Interviewer: A lysine on one helix of our target, a stage 0 sporulation protein A homolog from Eubacteriales, sits between acidic residues of an antibody Fv.

The target is: MRISVLIIEDSIYSADLNVRTLKKTGLEVNHRVVASGKAMLSALHEKKWDLILSDNSMPNFEALRALKLRNSVDKSIPFIIVSEQITSEEVLAAFSSGCDGFVPKKNLPQINNLVKKLLNIP

The starting Fv is: VH: QVQLQQSGPEDVKPGASVKISCKASGYSSTGSVYELNWVKQSPGKGLEWLAHIYQFGLADYNPSLKSRATLTVDKSSSTVYLELRSLTSEDSSVYYCARGDFRPGFTFMEYWGQGTTVTVSS VL: DIVMTQTPSSLPVSLGDQASISCRSSQSVVDLDGTTFLEWYLQKPGQSPKLLIYKASNRASGVPDRFSGSGSGTDFTLKISRVEAEDLGIYYCFQDSHLPYTFGAGTKLELK

This is the structural model for those sequences.
Amino acid sequence: MRISVLIIEDSIYSADLNVRTLKKTGLEVNHRVVASGKAMLSALHEKKWDLILSDNSMPNFEALRALKLRNSVDKSIPFIIVSEQITSEEVLAAFSSGCDGFVPKKNLPQINNLVKKLLNIP
Amino acid sequence: QVQLQQSGPEDVKPGASVKISCKASGYSSTGSVYELNWVKQSPGKGLEWLAHIYQFGLADYNPSLKSRATLTVDKSSSTVYLELRSLTSEDSSVYYCARGDFRPGFTFMEYWGQGTTVTVSS
Amino acid sequence: DIVMTQTPSSLPVSLGDQASISCRSSQSVVDLDGTTFLEWYLQKPGQSPKLLIYKASNRASGVPDRFSGSGSGTDFTLKISRVEAEDLGIYYCFQDSHLPYTFGAGTKLELK
Repeated sequence: MRISVLIIEDSIYSADLNVRTLKKTGLEVNHRVVASGKAMLSALHEKKWDLILSDNSMPNFEALRALKLRNSVDKSIPFIIVSEQITSEEVLAAFSSGCDGFVPKKNLPQINNLVKKLLNIP
Repeated sequence: QVQLQQSGPEDVKPGASVKISCKASGYSSTGSVYELNWVKQSPGKGLEWLAHIYQFGLADYNPSLKSRATLTVDKSSSTVYLELRSLTSEDSSVYYCARGDFRPGFTFMEYWGQGTTVTVSS
Repeated sequence: DIVMTQTPSSLPVSLGDQASISCRSSQSVVDLDGTTFLEWYLQKPGQSPKLLIYKASNRASGVPDRFSGSGSGTDFTLKISRVEAEDLGIYYCFQDSHLPYTFGAGTKLELK
């Protein structure tokens, strides 16, 4: 099964770790990495995506802003926030805004269970 | 082709508010998301980006506006409004609206209105 | 804010001259997918600005091929191979990679 993943991240290194983690599900992963709202909207206009992974702490482009953009274009695309730092306040704000998952970077493999659930993969 | 028609000149007193309109006619060949920008030009000076609003109502503002501006979209009339509050003589300028339709992978300010002159005088 | 520095501020030319305008950004305007959010606009006297170049090097529709843009990262150049009278005016570079979006101060292309 092949999936298209849009990664909102300002570090190529972190984006590569996300992709390698997703590939451990056995899925064929096509991906694009963007670091700005304008690049994100351009990517969303270009094709239908199966999944969005967003870093929480980009200095130029906050994850909650990216989530608002997803909500405005296509709420059906699963949106998972991956965060270095996690507080109860951040988690509540993300889910109140329509986030579909929130995962600590130190526990990155947790993404795979969420992805299987959100994409209905047996 | 999209054409942008702006409202006429405004002559107002300090402390007042003004609401400038930008009405789109014609049609976009892309049928895609658009971004409507506002750009200020003070007499004899360069261009300053003020704000943008996406067709779905999400806006971003230049901090130089000091929270004195509001953008709104009236989809029924294809009109975007810029409201500027608490005007001072420094707000005396020509205000342009400029629209970019998202194309695969990018957007830019392709269509420009004719400009609206705002004069703030005691 | 990203500061866009244009040089020169004024560029006197004769018709038929080659012209070159520089724009430097205080930070990279290139996204991780390689997209360069750098544009050039021309404002002729009494007119609204018009798009010339997008993504640093792509000419907008109807822009003559004597206009070319180049550069990457933080350093960008607009060149006009043979200046014509219709090319006179003020040229602005613009970045829309980081909010707030910012223009350069402009370069006035004018006759000697």

How should we read this complex?

Designer: All structures and binding outcomes here are computed predictions, not measurements. Binder residues carry HC or LC, for heavy or light chain, and are numbered sequentially; unmarked residues are the target's. That lysine, K38, forms salt bridges with HC E35 and LC D96. The starting Fv is our template until a mutant improves on it.

Interviewer: Take HC P104H, LC D31G and LC D33S. The CDR-H3 proline touches E46, while the CDR-L1 aspartates hydrogen-bond to A35, S36 and V33. Would this mutant be predicted to bind less well?

Designer: Yes, far less well, with no reliable pose. Lost hydrogen bonds or looser loops could be responsible, but no substitution can be singled out.

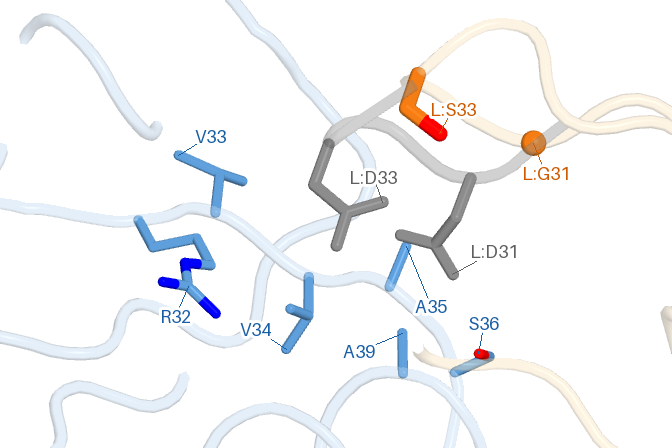
LC D31G and LC D33S by target R32 to S36 and A39, with old side chains gray, new ones orange and target residues blue. The close-ups each come from a single predicted structure, whose polar contacts are dashed; the text counts only contacts that most of the models share.

Interviewer: Consider HC F56V, HC F102Y and HC T107D. The first position, in CDR-H2, touches S72; the others, in CDR-H3, meet L41 and H45, and K38, respectively. Is the combination deleterious in the model?

Designer: No, it is highly advantageous and becomes the template. The valine only grazes L69 and S72, the tyrosine adds K38 and S42, and the aspartate hydrogen-bonds to S42 and through backbone to K38. LC K55 gains a salt bridge with E46, though LC D31 loses its backbone partners. Polar groups plausibly suit this polar helix face, but the credit is shared.

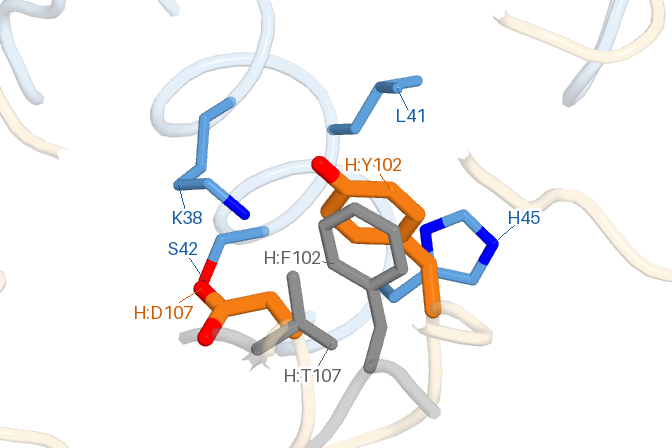
HC F102Y and HC T107D with target K38, L41, S42 and H45.

Interviewer: LC S97, in CDR-L3, makes no consistent contact. Does LC S97T still hold the target as well?

Designer: Yes, and the prediction is even better, so we keep it. The threonine also stays off the target, but LC F37 now reaches S42. The added methyl may help position neighboring loops.

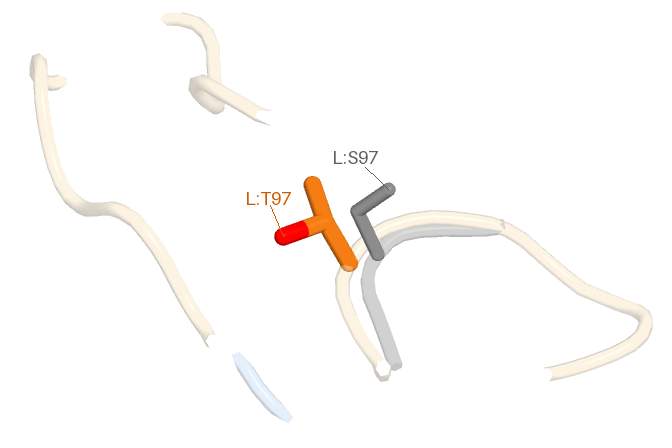
LC S97T, with no target residue close enough to draw.

Interviewer: HC V56 brushes K68, L69 and S72. Would HC V56S be expected to weaken binding?

Designer: Yes, greatly. The serine hydrogen-bonds to S72 and LC D31 regains its bonds, but HC Y102 loses L41 and LC D96 sits less closely against K38. Nonpolar bulk here may support the pose better than a hydroxyl does.

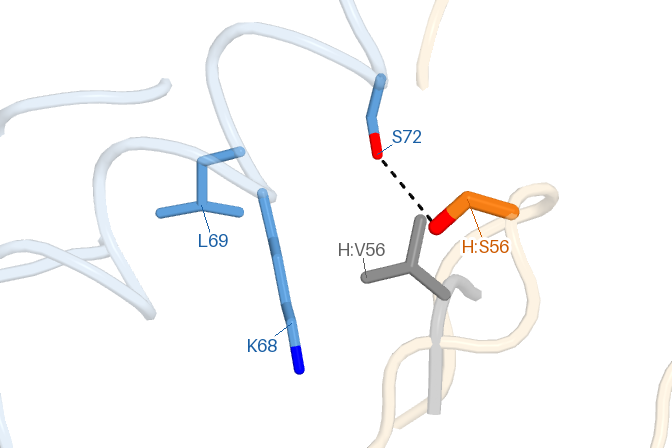
HC V56S with target K68, L69 and S72.

Interviewer: HC R103, in CDR-H3, only skims H45. Is HC R103N predicted to be deleterious?

Designer: Yes, severely. The asparagine has no lasting contact, HC Y102 loses L41 and S42, and HC V33 loses H45. The arginine probably helps organize the loop.

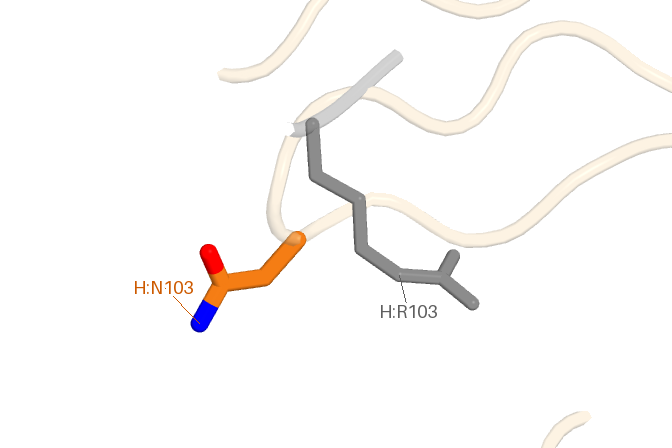
HC R103N, with the old binder laid onto the new pose and no target residue close enough to draw.

Interviewer: HC Q55, in CDR-H2, doesn't engage the target. Does HC Q55H hold on as well in the model?

Designer: Yes, and even better, making it the new template. The histidine rests against S72 and hydrogen-bonds to it. Its ring likely offers both surface and a polar partner, without displacing the neighboring valine.

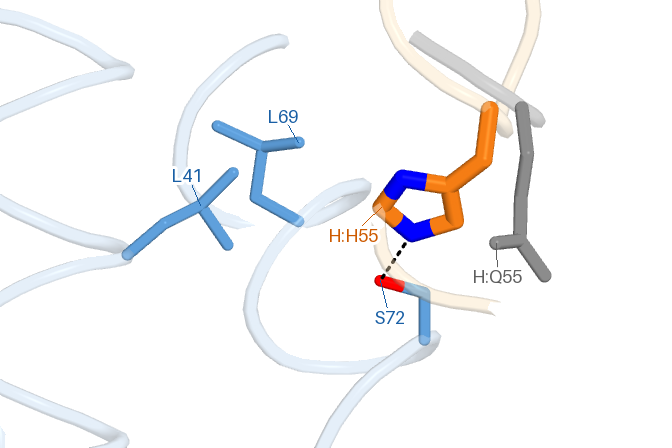
HC Q55H with target L41, L69 and S72.

Interviewer: HC V33, in CDR-H1, lies against L41, H45 and V73. Would HC V33T bind less well?

Designer: No, it is predicted to bind about as well, and the template stays. Threonine keeps L41 and H45 but loses V73, while HC H55 picks up L41. Its valine-like shape seems sufficient.

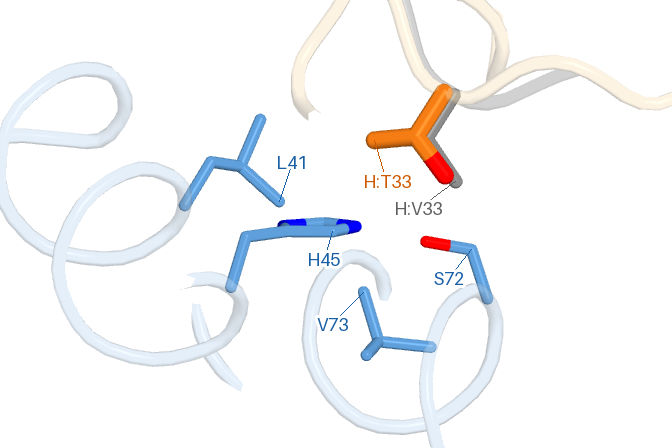
HC V33T with target L41, H45, S72 and V73.

Interviewer: Now HC S29F, HC P104S and LC L32P. The CDR-H1 serine has no regular partner, the proline touches H45, and the CDR-L1 leucine covers D10, I12 and V33. Is this set deleterious?

Designer: Yes, predicted binding is far worse, and the pose is too uncertain to read. Removing one proline and introducing another may reshape both loops, though blame can't be assigned.

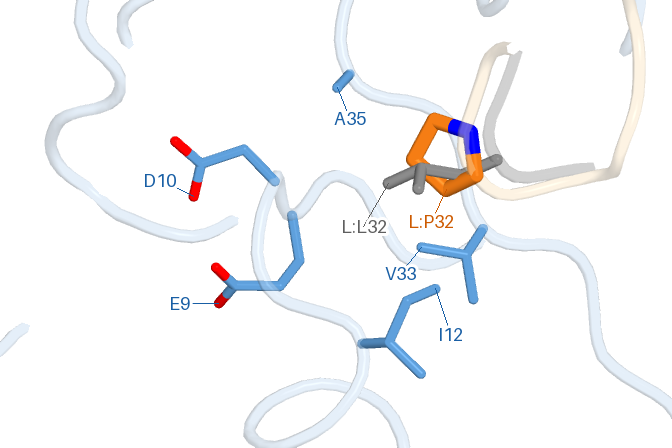
LC L32P with target E9, D10, I12, V33 and A35.

Interviewer: LC D96, in CDR-L3, has its salt bridge with K38. Does LC D96G still hold on as well?

Designer: Yes, about as well in the prediction, so the template stands. Glycine hardly reaches K38, while HC Y102 gains contact with it. Perhaps HC E35 supplies enough countercharge.

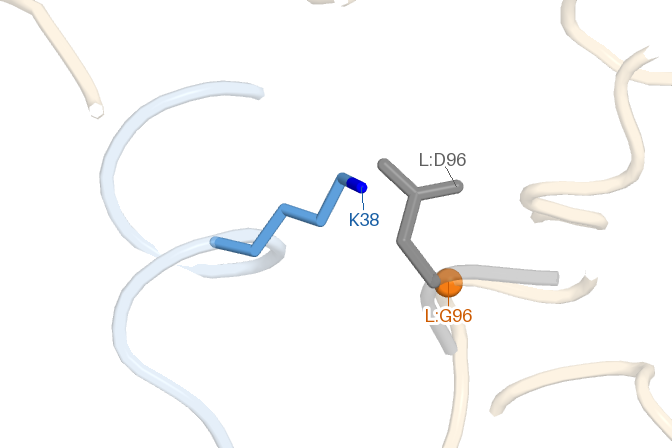
LC D96G with target K38.

Interviewer: HC Y34, in CDR-H1, has no stable target contact. Would HC Y34W be expected to bind less well?

Designer: No, about as well, and it isn't adopted. Tryptophan doesn't engage the target either, so the larger ring apparently adds nothing.

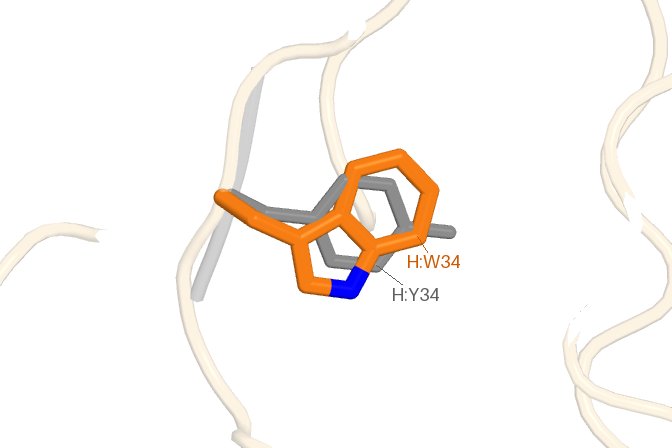
HC Y34W, with no target residue close enough to draw.

Interviewer: Take HC P104G, LC L32Y and LC Y101F. The proline meets H45, the leucine D10, I12 and V33, and the CDR-L3 tyrosine K38. Are they deleterious together?

Designer: Yes, the predicted loss is large. The new tyrosine adds A35 and a hydrogen bond to D10's backbone, and phenylalanine keeps K38. But glycine gives up H45, as does HC V33, and HC Y102 loses S42. A floppier CDR-H3 is one possible cause, though it isn't isolated.

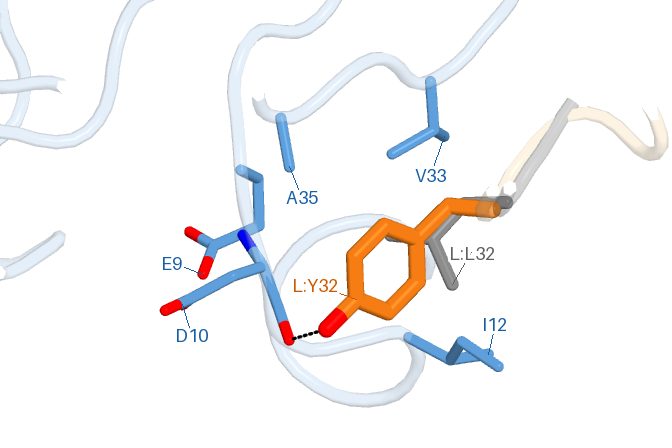
LC L32Y with target E9, D10, I12, V33 and A35.

Interviewer: HC E35, in CDR-H1, pairs with K38. Does HC E35R keep its modelled hold?

Designer: No, it holds on far less well. Arginine puts positive charge beside K38, LC F37 loses A39 and S42, and HC Y102 also loses S42. Repulsion and extra length probably disturb the fit.

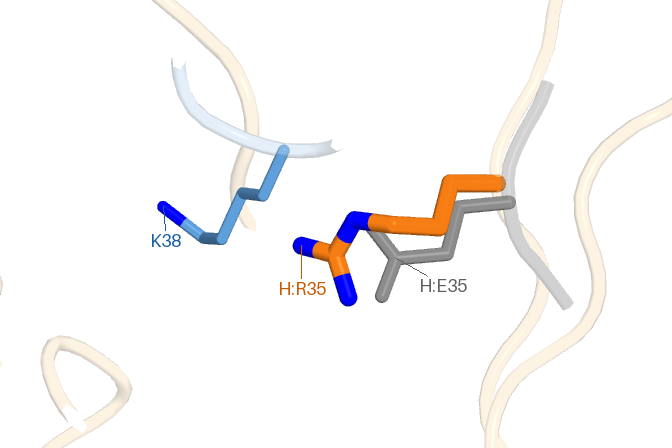
HC E35R with target K38.

Interviewer: Combine HC R103N, LC L32P and LC H98F. The arginine skims H45, the leucine covers D10, I12 and V33, and the CDR-L3 histidine has no persistent contact. Would predicted binding suffer?

Designer: Yes, badly. Proline retains only V33, and neither other newcomer engages the target. HC D107 gains a backbone hydrogen bond with K38, but HC V33 loses V73 and LC F37 loses S42. HC R103N was damaging alone, so it may account for this.

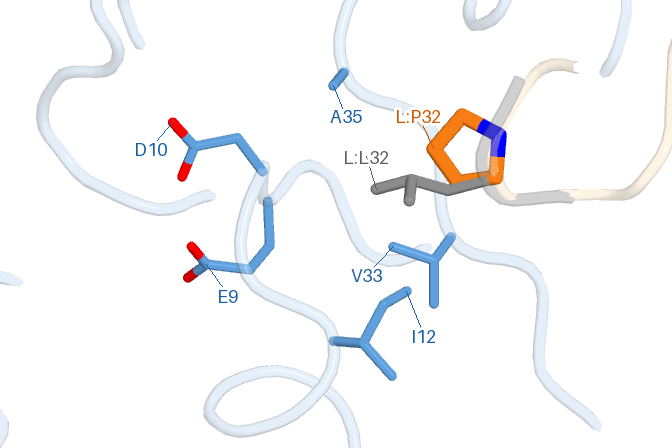
LC L32P with target E9, D10, I12, V33 and A35.

Interviewer: Consider HC V33L, LC D31G and LC L32A. The valine meets L41, H45 and V73, the aspartate grazes S36 and A39, and the leucine spans D10, I12 and V33. Is this mutant deleterious?

Designer: Yes, strongly so in the model. The new leucine keeps only V73, glycine loses touch, and alanine just brushes V33 and A35. HC H55 loses contact with S72, HC Y102 with S42, and LC D33 its salt bridge with R32. Poorer fit in both chains may contribute.

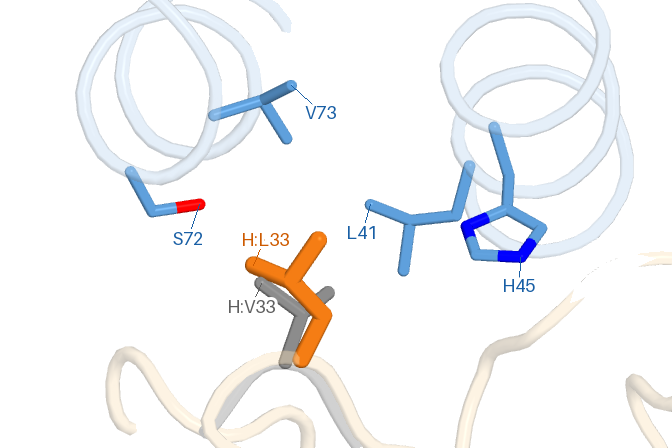
HC V33L with target L41, H45, S72 and V73.

Interviewer: Which design comes out best?

Designer: The one carrying HC Q55H, HC F56V, HC F102Y, HC T107D and LC S97T. It has a confidently modelled interface and is predicted to bind far better than the start.

Its sequence is: VH: QVQLQQSGPEDVKPGASVKISCKASGYSSTGSVYELNWVKQSPGKGLEWLAHIYHVGLADYNPSLKSRATLTVDKSSSTVYLELRSLTSEDSSVYYCARGDYRPGFDFMEYWGQGTTVTVSS VL: DIVMTQTPSSLPVSLGDQASISCRSSQSVVDLDGTTFLEWYLQKPGQSPKLLIYKASNRASGVPDRFSGSGSGTDFTLKISRVEAEDLGIYYCFQDTHLPYTFGAGTKLELK

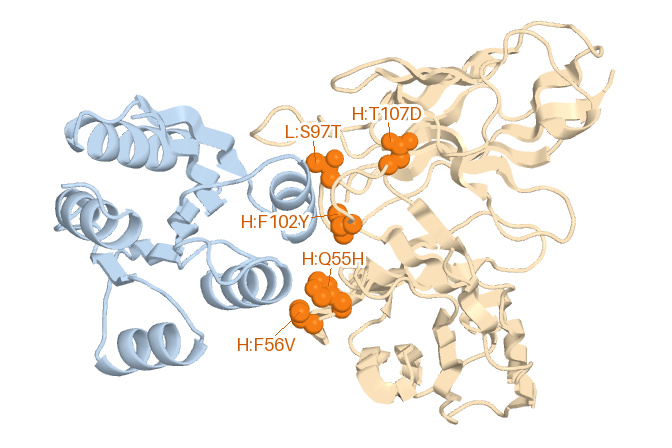
The final complex, with the target pale blue, the binder pale orange and side chains that differ from the start as orange spheres.

Interviewer: What does this target want from a binder?

Designer: The predictions favor an acid facing K38 at HC 35, while the one at LC 96 is dispensable. They favor a small branched residue at HC 33 and aromatics at HC 54 and HC 102 around L41, with histidine at HC 55 for S72. Nonpolar HC V56 and HC L58 cover the K68 region, and HC D60, LC D33 and LC K55 complement R65, R32 and E46.

They also favor keeping HC R103 and LC T97, despite little direct contact. Avoid positive charge beside K38 and serine at HC 56. Be cautious about replacing HC P104, LC D31 or LC L32: every mutant that did so fared far worse, although always with other substitutions present.